Student: Our target is the bacterial large ribosomal subunit protein uL23: MAQHLRTPQDVVEKFWFTERTNMLQEDEGRYAFKVDLRANKAQIKNAIESIFKVKVDNVRVMNVPGKIRRVRVRAGSTPHWKKAIVKLKPGYTIEF

The starting design is a 75-residue minibinder: PSRVESKIATTRYVLRMIRFAKRNNYTFYIELRGEPPGDYGDYAPDSPEYRRILDREERRMRRKLRRLLRELAAQ

In silico complex, binder last:
Amino acid sequence: MAQHLRTPQDVVEKFWFTERTNMLQEDEGRYAFKVDLRANKAQIKNAIESIFKVKVDNVRVMNVPGKIRRVRVRAGSTPHWKKAIVKLKPGYTIEF
Amino acid sequence: PSRVESKIATTRYVLRMIRFAKRNNYTFYIELRGEPPGDYGDYAPDSPEYRRILDREERRMRRKLRRLLRELAAQ
Repeated sequence: MAQHLRTPQDVVEKFWFTERTNMLQEDEGRYAFKVDLRANKAQIKNAIESIFKVKVDNVRVMNVPGKIRRVRVRAGSTPHWKKAIVKLKPGYTIEF
Repeated sequence: PSRVESKIATTRYVLRMIRFAKRNNYTFYIELRGEPPGDYGDYAPDSPEYRRILDREERRMRRKLRRLLRELAAQ
């Protein structure tokens, strides 16, 4: 039986902050997140607006492939994950 | 803003993010240039392991902020 994504926290897993994404924030009002693999753009928009009390202009999603890496005693790939780049409407920023 | 001022602003933003994570049991992935990557990703947000990581990262960022403020003052 399939479970629906019930809370915004089920949809948006992490805020993804790097030197590169910081430039996107400052220059373009774009923010990066790791999101649930099952989430679509509408669910991501609604979750971000709910968590951060902002308005979203658009959402771009991309699948990030798993990396082949020996972390412990086994070889294999890490799971792929979904990245969302979220552009906020003018006048909105994500503040903590 | 100067390069030092921009770095100060970024460091303060990261400190606010870390404090937010500790208060709200929320997780972040943070990767800054020239610093060792932390393992922010695979821990439960309320786990002792993640809390220790956040405490370590907060201390690092506070030291970085102090260094940057001294650098700014020397300009």

How does it sit on the target?

Tutor: All structures and binding outcomes here are computed predictions, not measurements. The binder's first helix lies across target F15, F17 and F96. Its first strand pairs with a target strand, through backbone hydrogen bonds from binder Y29 and E31 to target F15, F17 and E19. Each step is compared with the parent, the best design so far.

Student: With R16V, would the binder hold the target more firmly?

Tutor: No, less firmly, by prediction. Both side chains at this helix position rest against target F96, but binder G41 loses its backbone hydrogen bond to target K14. Valine's poor fit in helices may contribute.

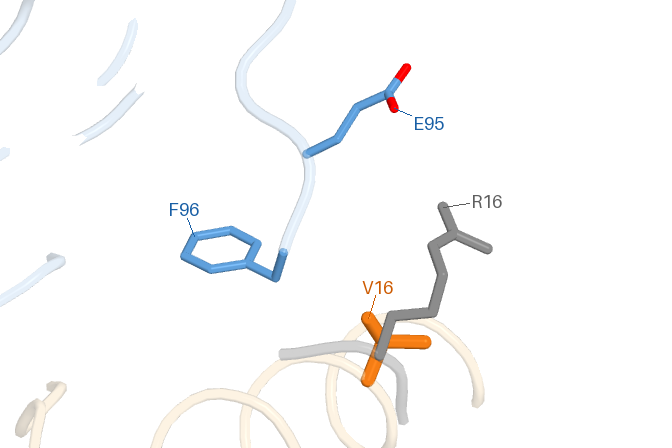
R16V beside target E95 and F96, with the old side chain gray, the new one orange and target residues blue. The close-ups each come from a single predicted structure, whose polar contacts are dashed; the description keeps to bonds found in a majority of the models.

Student: Does the M17F variant show enhanced affinity over the parent?

Tutor: No, predicted affinity is greatly diminished. The binder's methionine reaches from the helix to target F15, F17 and F96, whereas the variant cannot be placed reliably. A rigid ring probably crowds this space.

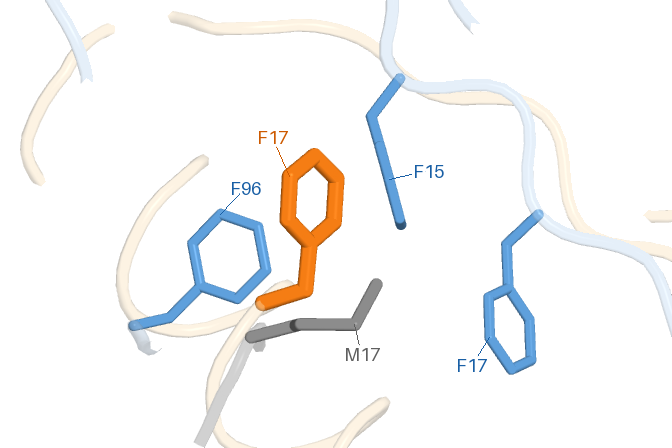
M17F among target F15, F17 and F96.

Student: True or false: relative to the parent, V14W would favor binding.

Tutor: False; it is predicted to disfavor binding heavily. Binder V14, on the helix, sits against target F17. With tryptophan, no dependable bound arrangement emerges, which suggests too little room for it.

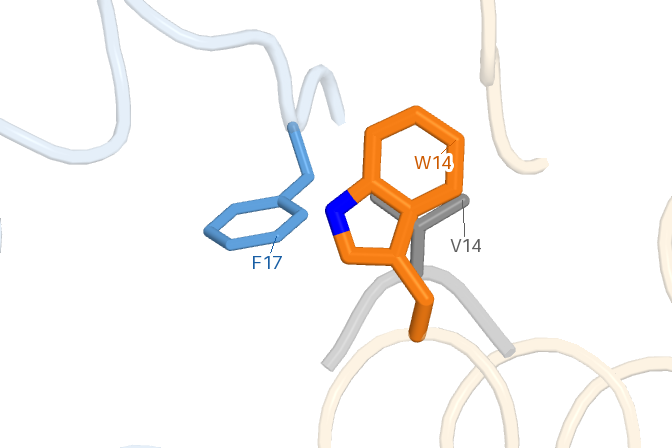
V14W beside target F17.

Student: How would Y26F change the interaction?

Tutor: It is expected to strengthen it, and this becomes the parent. The binder's loop tyrosine only grazes target V12 through F15, while phenylalanine settles against target V12, F15 and F52. Binder E31 also gains contact with target T18. Removing the hydroxyl plausibly lets the ring enter a nonpolar patch.

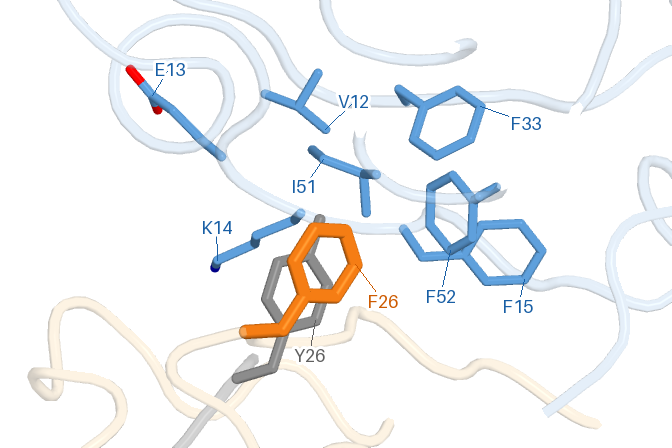
Y26F with nearby target residues, including V12, F15 and F52.

Student: Would Y29I give a firmer hold?

Tutor: No, the predicted hold is looser. This strand position keeps its backbone bonds and its contact with target W16, but trades target T18 for K14. Binder I30 leaves target F17, and binder D39 loses a salt bridge to target K14. The broad ring may seat the strand better.

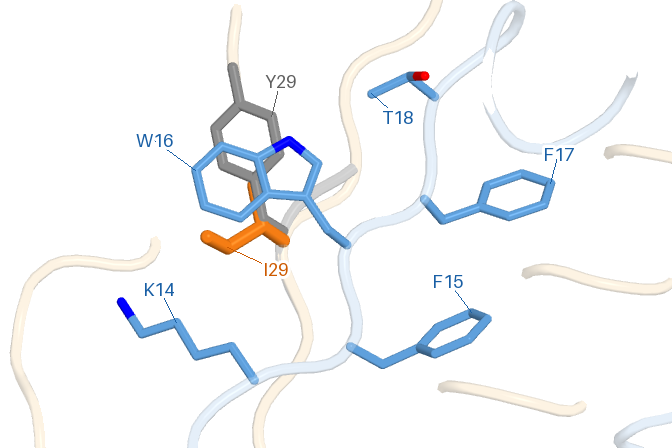
Y29I alongside target K14 through T18.

Student: Does L32H enhance affinity?

Tutor: No, computed affinity is diminished. Leucine in this binder loop touches target F17, while histidine finds no lasting partner. Binder D42 gains a salt bridge to target K34, but binder I30 and D39 again lose their contacts. Histidine is probably too polar or the wrong shape here.

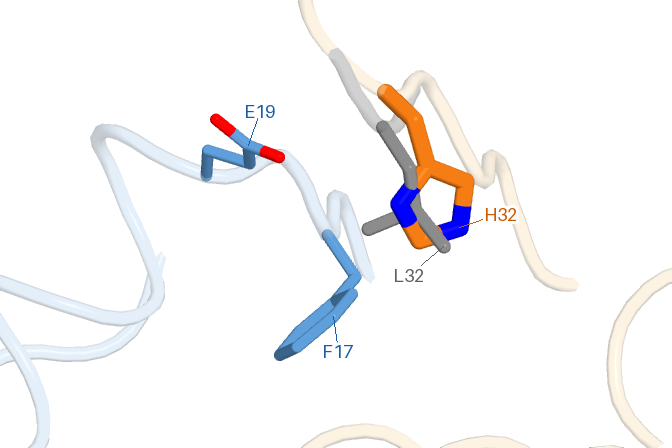
L32H near target F17 and E19.

Student: True or false: L32V would favor binding.

Tutor: False; modelled binding is weaker. Valine only brushes target E19, and both it and binder I30 are out of contact with target F17. Being nonpolar is apparently not enough without leucine's reach and shape.

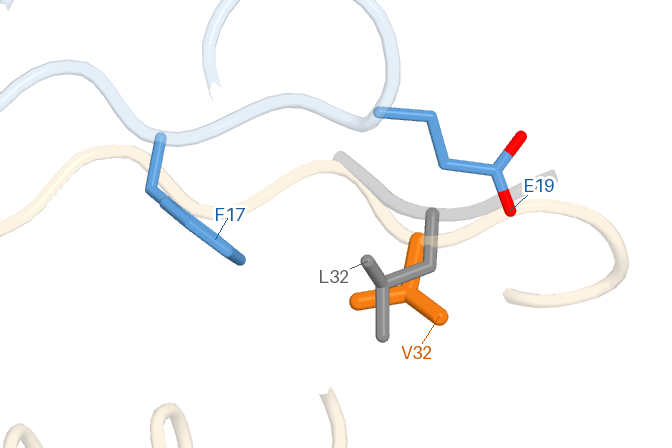
L32V near target F17 and E19.

Student: What would R16S do to the interaction?

Tutor: It is predicted to make little difference, so the parent stays. Serine touches target F96, as arginine does. The long, charged side chain thus seems dispensable, and valine's trouble may lie in its branched shape.

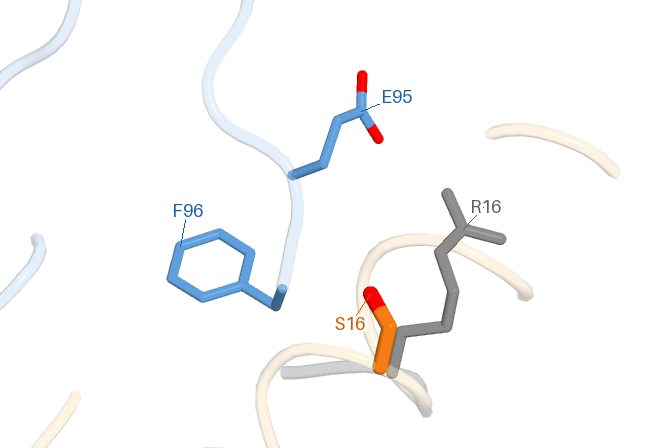
R16S beside target E95 and F96.

Student: With Y29T, would the binder hold on more firmly?

Tutor: No, less firmly in the prediction. Threonine preserves the strand pairing and contact with target W16, but not with T18. Binder I30 leaves target F17, and binder T27 swaps its hydrogen bond to target E13 for contact with K14. Both smaller replacements for tyrosine seem to unsettle their neighbors.

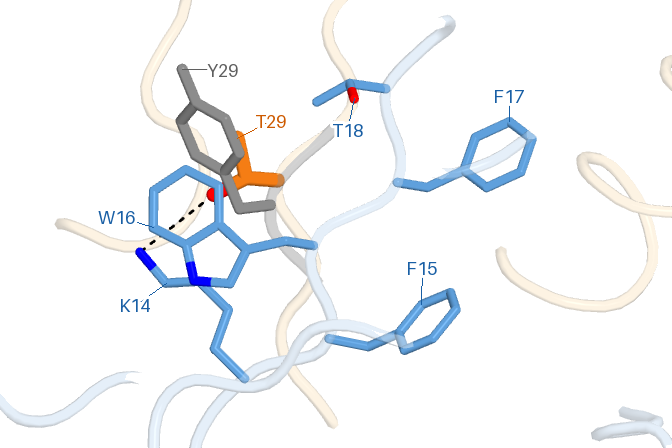
Y29T alongside target K14 through T18.

Student: Does F20L show higher affinity than the parent?

Tutor: No, its predicted affinity is far lower. In the parent, this helix ring meets target F52 and F96; with leucine, the binder's placement becomes uncertain. Spanning those residues may take a large aromatic surface.

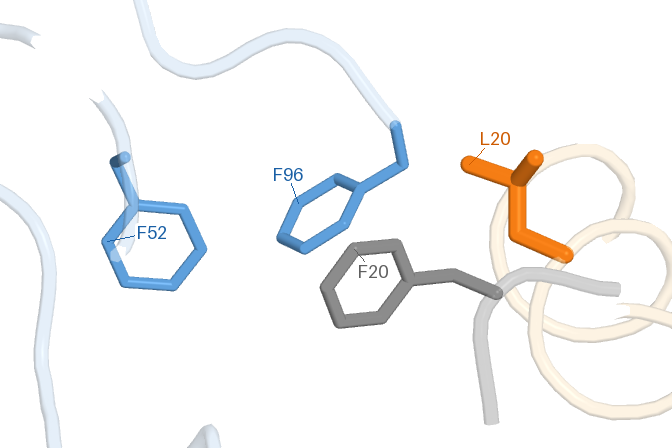
F20L beside target F52 and F96.

Student: True or false: M17V would favor binding.

Tutor: False; predicted binding is about the same, and the change is not kept. Valine retains target F15 and F96 but misses F17, and binder Y13 loses its hydrogen bond to the backbone of target I94. The site seems to tolerate a smaller side chain much better than a bulkier one.

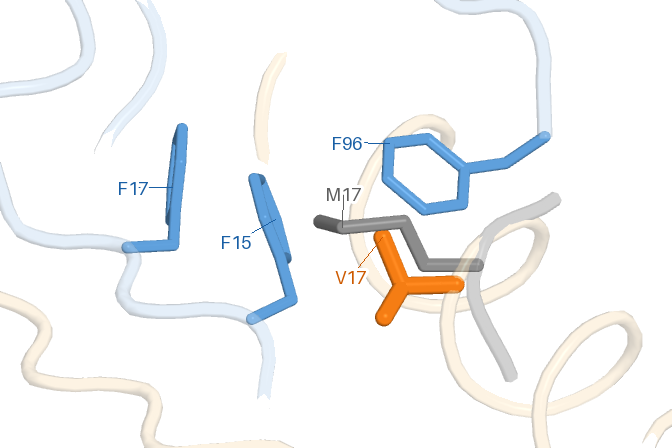
M17V among target F15, F17 and F96.

Student: How would F20W affect the interaction?

Tutor: It is predicted to strengthen it, and joins Y26F in the parent. Tryptophan keeps the contacts with target F52 and F96 and adds I51, so the larger ring probably covers more of this hydrophobic patch.

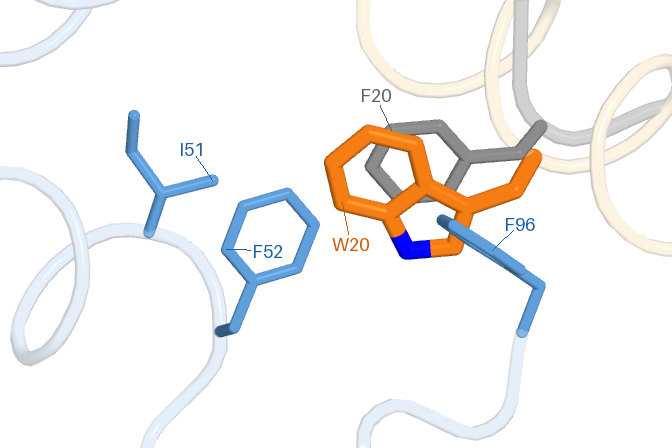
F20W beside target I51, F52 and F96.

Student: Would D42Y tighten the binder's hold?

Tutor: No, the modelled hold is about as firm as before, so aspartate stays. Neither side chain in this binder loop makes persistent contact with the target, which likely explains the indifference.

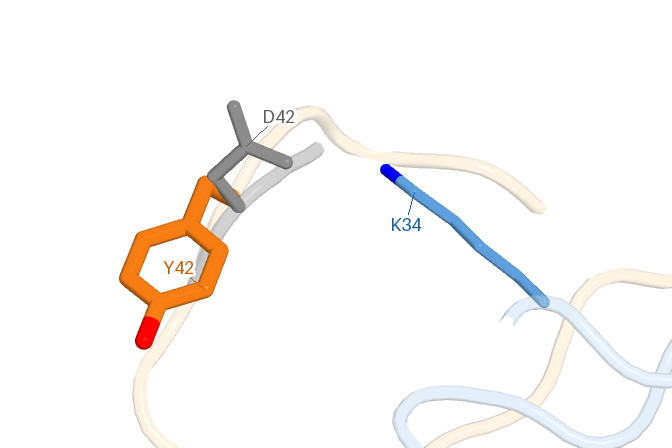
D42Y shown with target K34.

Student: Is affinity enhanced in the T27L variant?

Tutor: Yes, predicted affinity is enhanced, and the change is carried forward. This loop position gives up a hydrogen bond to the backbone of target E13 and instead lies against target K14, keeping its backbone pairing with target F15. Binder R16 loses contact with target F96. Leucine may suit the hydrocarbon stem of the lysine.

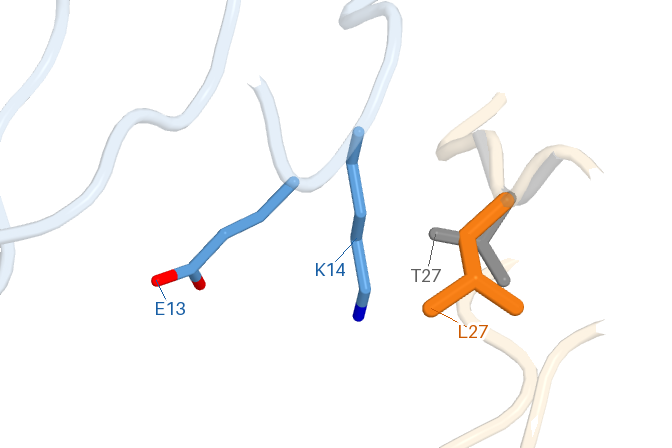
T27L beside target E13 and K14.

Student: True or false: E31D would favor binding.

Tutor: False; computed binding is essentially unaffected, and the parent stands. Either residue bonds to target F17 and E19 through the strand backbone, so side-chain length probably matters little. Binder R16 trades a hydrogen bond to target E95 for contact with F96, and binder L32 picks up target E19.

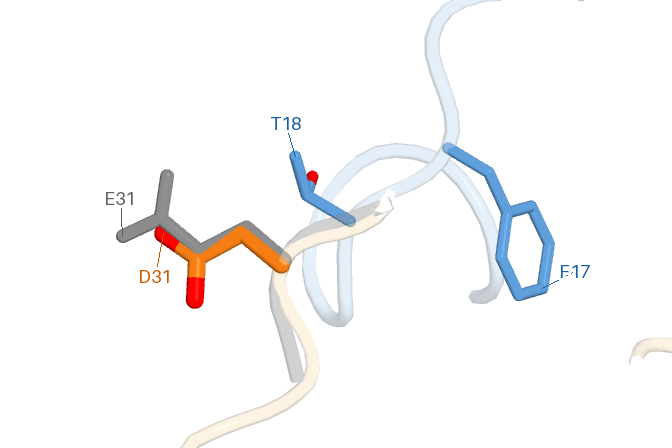
E31D beside target F17 and T18.

Student: How would F28I change the interaction?

Tutor: It is expected to strengthen it, and the change is kept. Phenylalanine on the binder strand leans on target F15, whereas isoleucine only skims target K14 and F15. Binder F26 gains contact with target K14, while binder I30 loses target F17. These contacts do not readily explain the improvement.

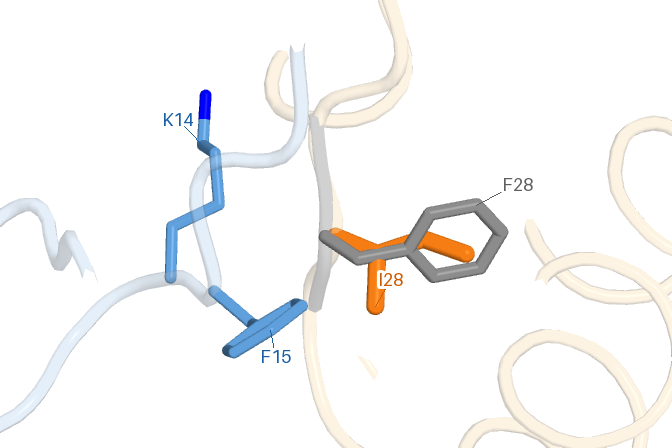
F28I beside target K14 and F15.

Student: Which design comes out best overall?

Tutor: The one carrying F20W/Y26F/T27L/F28I, predicted to bind far better than the start, with a confidently modelled interface: PSRVESKIATTRYVLRMIRWAKRNNFLIYIELRGEPPGDYGDYAPDSPEYRRILDREERRMRRKLRRLLRELAAQ

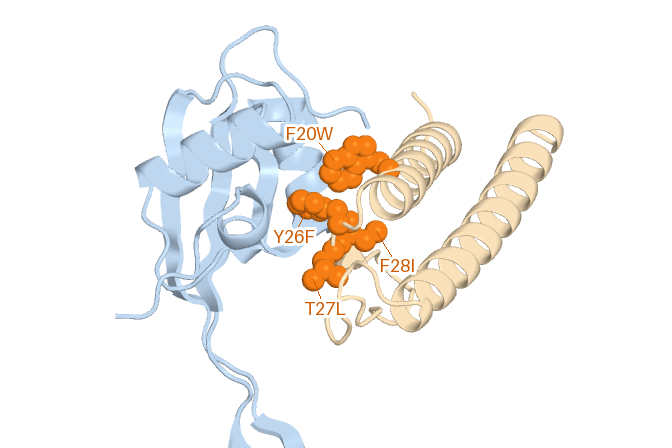
The final complex, with the target pale blue, the binder pale orange and the side chains of F20W/Y26F/T27L/F28I as orange spheres.

Student: So what does this target want from a binder?

Tutor: The predictions favor hydrophobic cover for target F15, F17, I51, F52 and F96, next to a paired strand. On the binder helix, that means compact V14, methionine or valine at 17, and a large aromatic at 20, with tryptophan the best tried. Binder T10 and Y13 add packing and hydrogen bonds, though no step tests them.

Along the binder strand and its flanking loops, they favor phenylalanine at 26, leucine at 27 and 32, isoleucine at 28 and tyrosine at 29. Backbone bonds from binder 27, 29 and 31 hold the pairing.

They argue against bulky rings at binder 14 and 17, valine at 16, leucine at 20, and smaller or more polar replacements at 29 and 32. Serine at 16, aspartate at 31 and tyrosine at 42 are tolerated but bring no predicted gain.